Biochemist: How does an antibody grip a surface where lysines and a glutamate mix with small hydroxyl groups and a little hydrocarbon, given that polar groups need new partners when they lose their water? Our target is the bacteriophage CI repressor helix-turn-helix domain-containing protein from Flavobacterium.

Its sequence is: MTKIQRVKKICKWLIFMDYADNDADLAKKLGYTKSSFSQIMNEKVPLSDKFLNTIVNTNENINKVWINEGVGEMLIDRNIDPISLDGNAIDKIKELEDRIKFYKEKIEFVERKLQDCEDEKKRIKTIS

The starting antibody Fv is: VH: DVQLKQSGSSLVQPSQSLSVTCTVSGFSLTNYGVHWVRQSPGKGLEWLGVIWIKGQTDYNAAFISRLSITKDNSKSQVFFKMNSLQARDTAIYYCARAGSDDDEYYGMAYWGQGTSVTVSS VL: DIQVTQTPSSLSASLGGKVTITCKTSQDDSDDFAWYQHKPGKGPRLLIHYPSKLQPGIPSRFSGSGSGRDYSFSISNLEPEDIATYYCLQIDKLFTFGGGTKLEIK

Structural biologist: The structures and binding outcomes here are all computed, not measured. Numbering runs sequentially along each chain, with no antibody scheme, and VH and VL mark the binder's heavy and light variable domains.

Biochemist: The opening round is VH N31D, in CDR-H1. What happens?

Structural biologist: It ranks worse than the starting design, which stays the parent, meaning the best so far. Asparagine and aspartate both just graze target P46, so the contacts don't explain the drop.

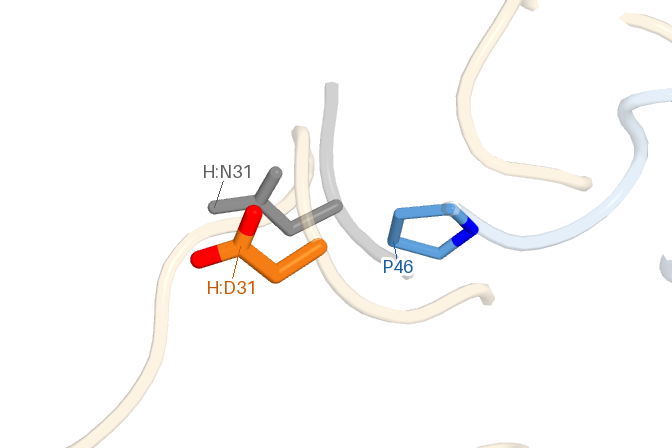
VH N31D near target P46, with the old side chain gray, the new one orange and target residues blue. Each close-up shows one of several predicted models, with close polar atoms joined by dashes; only those that persist from model to model count as bonds in the text.

Biochemist: What about VL D32T, in CDR-L1?

Structural biologist: Predicted binding is weaker. Threonine keeps the hydrogen bonds to target T33 and S35 but no longer packs against S35. That packing, or the lost charge, may matter.

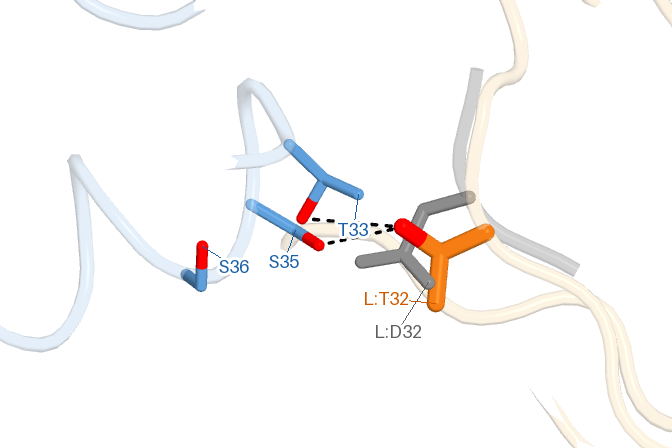
VL D32T with target T33, S35 and S36.

Biochemist: And VH Q56H, in CDR-H2?

Structural biologist: Predicted affinity falls sharply. Glutamine hydrogen-bonds to the backbone of target N42 and E43, whereas histidine merely brushes target K44. The flexible amide probably reaches backbone groups that a rigid ring cannot.

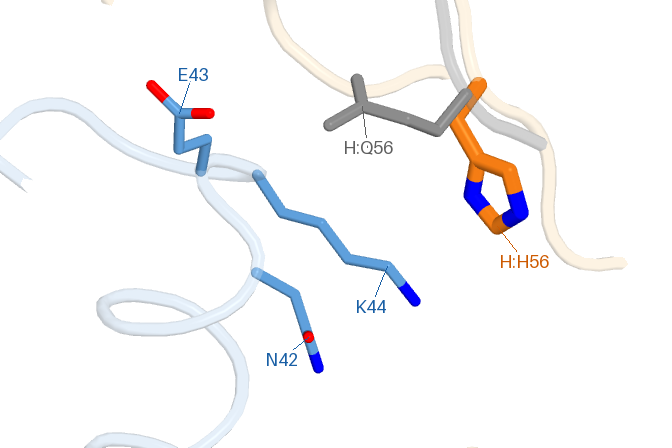
VH Q56H with target N42, E43 and K44.

Biochemist: How does VH D58E fare with VL D92Q?

Structural biologist: Far worse, and no reliable bound arrangement emerges. In the parent, VH D58 makes a salt bridge from CDR-H2 to target K44, while VL D92 in CDR-L3 hardly meets target S35. Glutamate's extra length might misplace the charge, but either edit could be responsible.

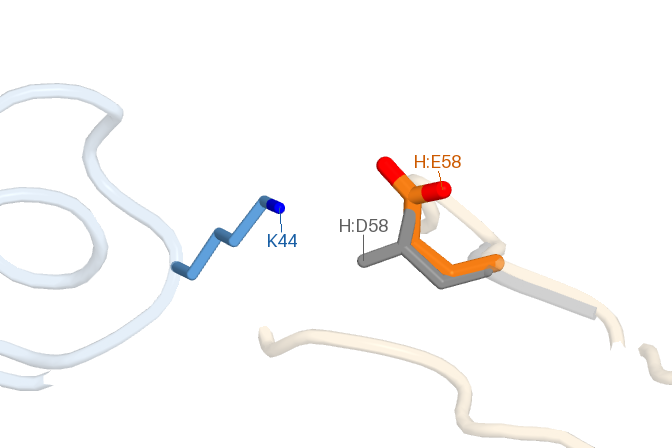
VH D58E near target K44, with the variant laid onto the parent's pose.

Biochemist: What if VH W52Y and Y106D come with VL D32S?

Structural biologist: The predicted effect is negative. VH W52 lies against target Q39, K44 and V45; tyrosine retains only K44. In CDR-H3, VH Y106D trades packing on target S36, Q39 and V45 for hydrogen bonds to T33, S35 and S36. VL S32 lacks the aspartate's hydrogen bonds, and VH I53 loses its backbone bond to target K44. The new polar contacts apparently don't repay these losses.

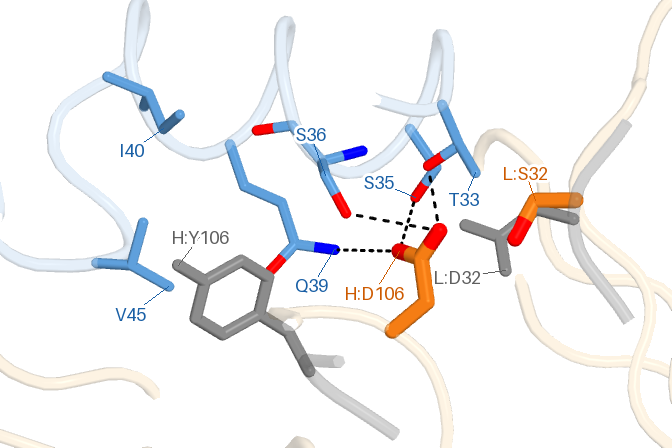
VH Y106D and VL D32S with target T33, S35, S36, Q39 and V45.

Biochemist: And VH D58S paired with VL I91M?

Structural biologist: That ranks far worse, with the complex too uncertain to interpret. VL I91 only skims target S35 in the parent. Serine cannot offer target K44 a negative charge, a plausible cause, though the pairing leaves it unproven.

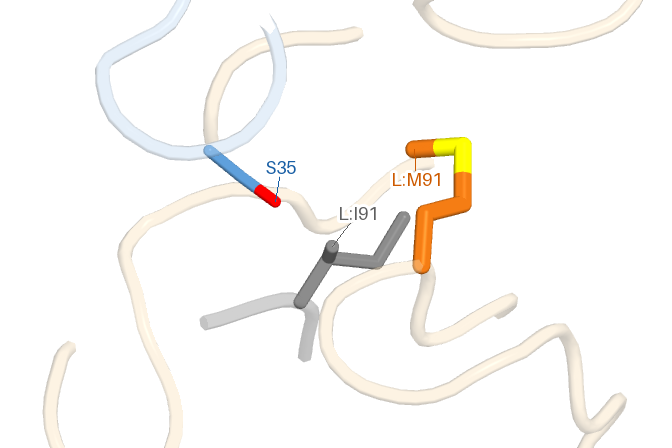
VL I91M beside target S35.

Biochemist: What comes of VH N31S and I53L with VL D31A?

Structural biologist: The predicted effect is strongly negative, and the binder's placement is unresolved. The parent's VH I53 rests on target K44, V45 and P46, and VL D31 hydrogen-bonds to the backbone of target K34. Leucine branches differently and alanine has no polar side chain, so either might hurt; VH N31S can't be excluded.

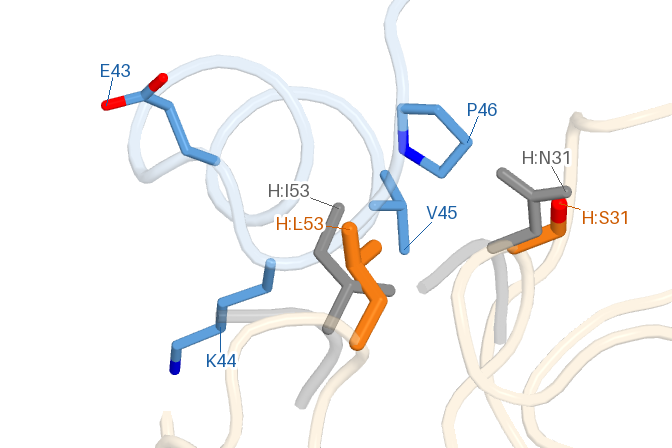
VH I53L and N31S with target E43, K44, V45 and P46.

Biochemist: How about VH D101E and E104G, in CDR-H3, plus VL S30D?

Structural biologist: This design is predicted to bind more tightly and becomes the parent. Glycine gives up VH E104's salt bridge to target K50, but VH E101 now packs against K50 and hydrogen-bonds to target S48. VH Y105 settles onto target S36, I40 and V45 as VH Y106 leaves Q39 and V45. VL position 30 makes no lasting contact either way. Glycine may let the loop rearrange, but no edit earns sole credit.

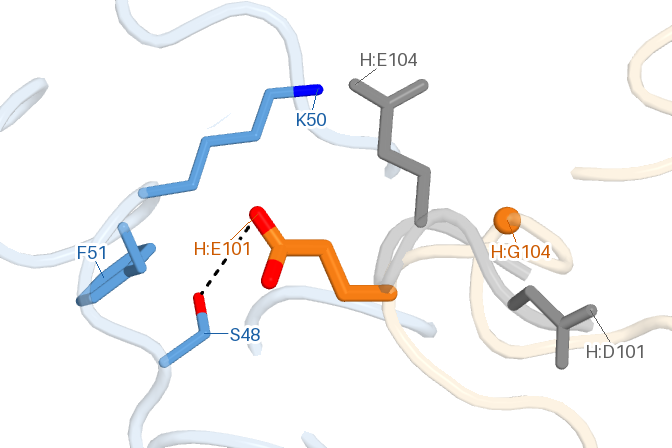
VH E104G and D101E with target S48, K50 and F51.

Biochemist: From that parent, what do VH Y105F and VL I91W do?

Structural biologist: Predicted affinity falls. VL W91 gains packing and a backbone hydrogen bond with target S35, but VH F105 loses the tyrosine's hold on target Y32, S36, I40 and V45. The salt bridge from VL D29 to target K34 also goes. Perhaps the hydroxyl helps seat the ring, or the bulky tryptophan displaces it.

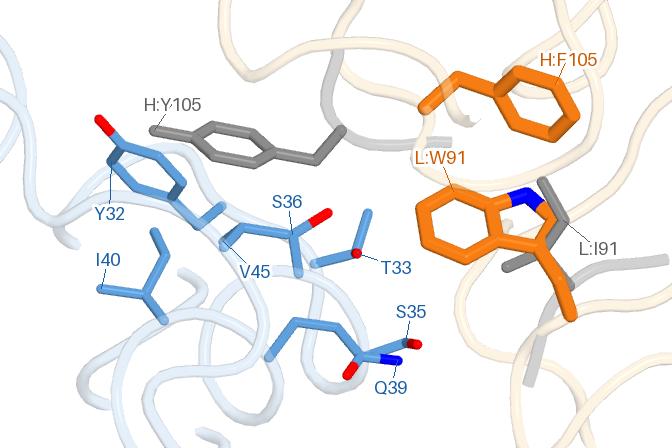
VH Y105F and VL I91W with target Y32, S35, S36, I40 and V45.

Biochemist: And VH Y105W with VL F95G, in CDR-L3?

Structural biologist: Predicted binding is much weaker. Tryptophan still covers target S36, I40 and V45, exchanging Y32 for Q39. Glycine removes a ring that lightly touches target Q39, while VL D29 loses its bridge to target K34 and VL D32 its bond to target S35. That ring may support the surrounding loops, although the edits aren't separable.

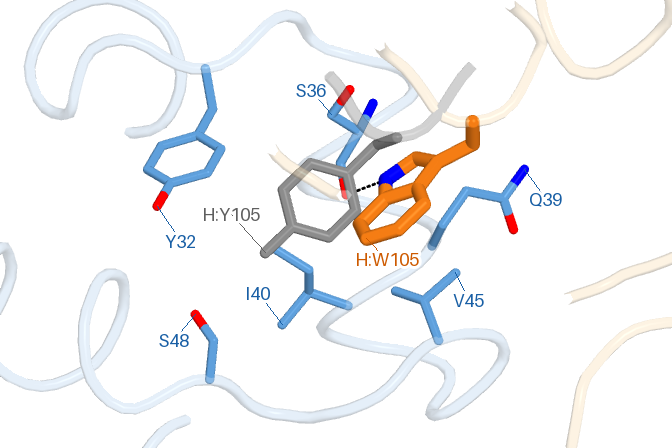
VH Y105W with target Y32, S36, Q39, I40 and V45.

Biochemist: What about VH W52Q, Q56E and Y106L together?

Structural biologist: They rank far worse, yielding no dependable complex. The edits remove VH W52's ring from target Q39 and K44 and replace the VH Q56 amide with a charge that target E43 could repel. VH Y106 makes only glancing contact in this parent, so I suspect the CDR-H2 changes more.

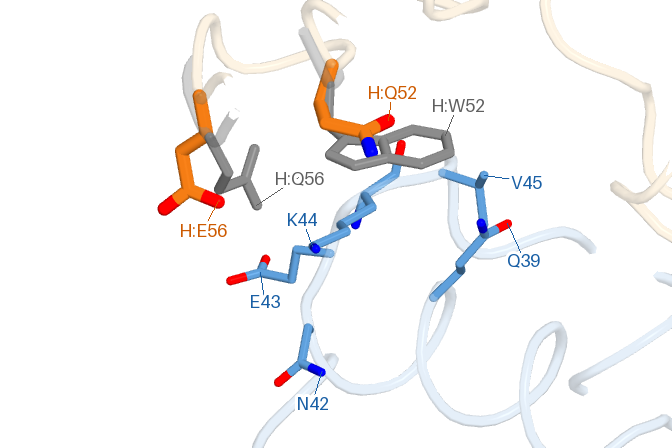
VH W52Q and Q56E with target Q39, N42, E43 and K44.

Biochemist: How does the round with VH Y32H and VL F95Y go?

Structural biologist: Predicted affinity rises, and both edits pass into the new parent. Tyrosine keeps the ring at VL position 95 and adds a hydroxyl, turning a faint touch on target Q39 into a hydrogen bond. That is the likelier explanation, since VH position 32 has no stable target contact before or after, but the histidine could act indirectly.

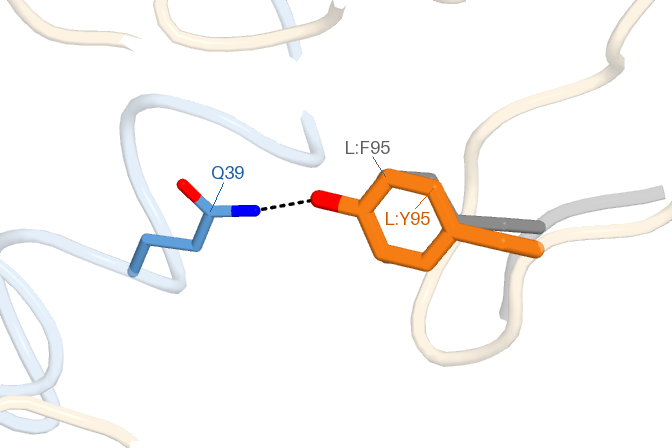
VL F95Y beside target Q39.

Biochemist: What follows from VH W52F and I53L?

Structural biologist: The variant is predicted to bind far more weakly. Phenylalanine keeps target K44 but lets go of Q39 and V45. Leucine still meets target K44, V45 and P46, yet loses E43 and the backbone-to-backbone hydrogen bond with K44. This suggests that CDR-H2 needs particular shapes as well as hydrophobicity.

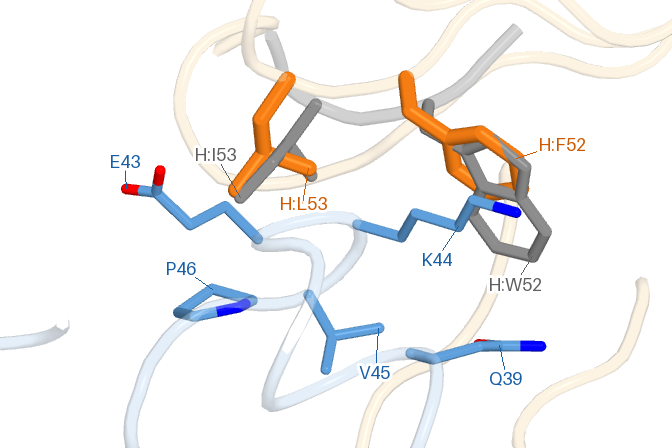
VH I53L and W52F with target Q39, E43, K44, V45 and P46.

Biochemist: And VH W52Q, K54H and Y105Q?

Structural biologist: The predicted effect is heavily negative, with no trustworthy binding geometry. The parent's rings at VH positions 52 and 105 both lie against target V45, and VH K54 forms a salt bridge with target E43. Glutamines and a mostly neutral histidine would probably replace these poorly, though I can't apportion the loss.

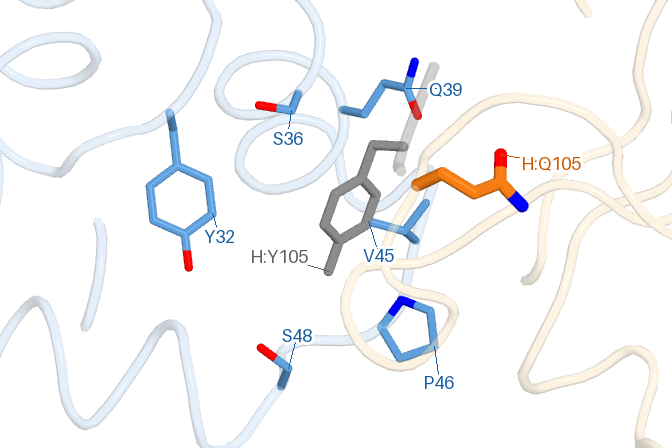
VH Y105Q with target Y32, S36, Q39 and V45.

Biochemist: What does VH K54Y do alongside VL D32H?

Structural biologist: Predicted affinity drops steeply. Tyrosine still packs against target E43 but cannot form the salt bridge, and VH Q56 loses its bonds to the target backbone. VL H32 adds a hydrogen bond to target S35, apparently too little to compensate. The lysine may help hold its whole loop in place.

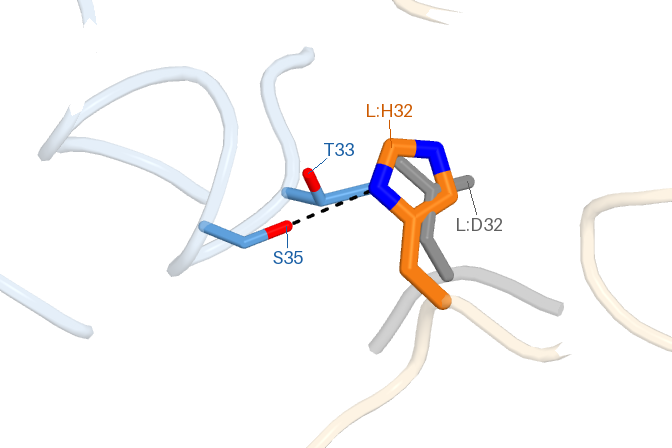
VL D32H with target T33 and S35.

Biochemist: What about VH E101D, restoring the starting residue?

Structural biologist: Predicted binding is stronger, so this becomes the parent. Aspartate keeps the hydrogen bonds to target Y32 and S48, adds packing on I40 and forms a salt bridge with K50. The shorter side chain seems to position its charge better. The same aspartate has no persistent contact in the starting design, so its value probably depends on the rearranged loop.

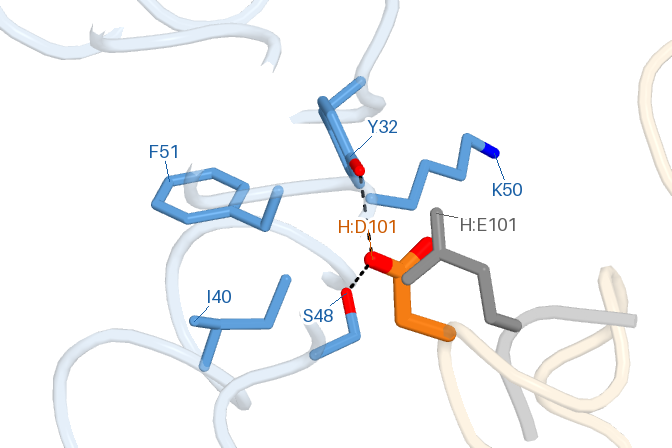
VH E101D with target Y32, I40, S48 and K50.

Biochemist: And VH D58N with VH S100F?

Structural biologist: That ranks far worse. Asparagine reduces the salt bridge with target K44 to a neutral hydrogen bond. Phenylalanine extends the serine's packing from target V45 to P46, but VH D101 leaves target I40, and VL D31 loses its bonds to target S35 as VL D32 gains bonds to T33 and S35. Lost charge, added bulk or both could explain it.

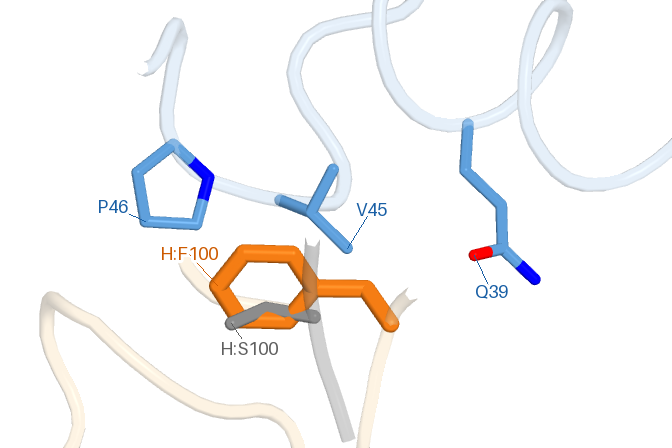
VH S100F with target Q39, V45 and P46.

Biochemist: Which design is best overall?

Structural biologist: The parent produced by VH E101D, which ranks far better than the start and has a confidently predicted interface. Its net edits are VH Y32H and E104G, and VL S30D and F95Y.

Its sequence is: VH: DVQLKQSGSSLVQPSQSLSVTCTVSGFSLTNHGVHWVRQSPGKGLEWLGVIWIKGQTDYNAAFISRLSITKDNSKSQVFFKMNSLQARDTAIYYCARAGSDDDGYYGMAYWGQGTSVTVSS VL: DIQVTQTPSSLSASLGGKVTITCKTSQDDDDDFAWYQHKPGKGPRLLIHYPSKLQPGIPSRFSGSGSGRDYSFSISNLEPEDIATYYCLQIDKLYTFGGGTKLEIK

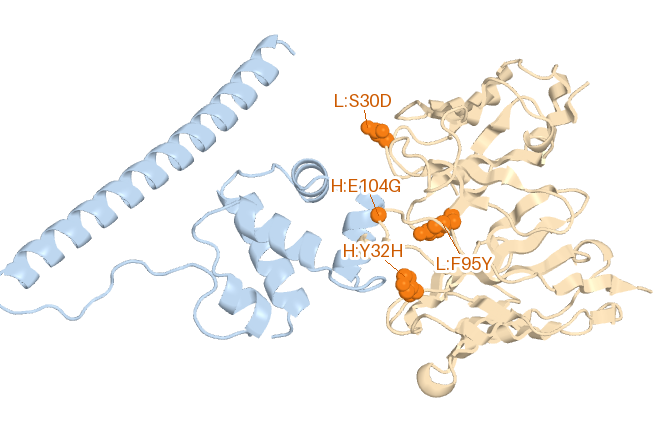
The final complex, with the target pale blue, the binder pale orange and side chains that differ from the start as orange spheres.

Biochemist: So what does this target want from a binder?

Structural biologist: The predictions favor a CDR-H2 closely fitted to target N42 through P46: a broad ring at VH W52, a beta-branched hydrophobe at I53, an amide at Q56 for the target backbone, and charges at VH K54 and D58 opposite target E43 and K44.

In CDR-H3, they favor a short acid at VH position 101 facing target Y32, S48 and K50, in a loop with VH G104. Tyrosine is the safest choice at VH position 105, although its packing doesn't persist in the final model. On VL, they favor aspartates at 29, 31 and 32 along target T33, K34 and S35, and a tyrosine at 95 bonding to target Q39.

They disfavor neutralizing the CDR-H2 charges, shrinking the interface's aromatic rings and replacing the VH Q56 amide. Much of that evidence comes from combined edits, so the clearest individual preferences are VH N31 over aspartate, VH Q56 over histidine, VH D101 over glutamate and VL D32 over threonine.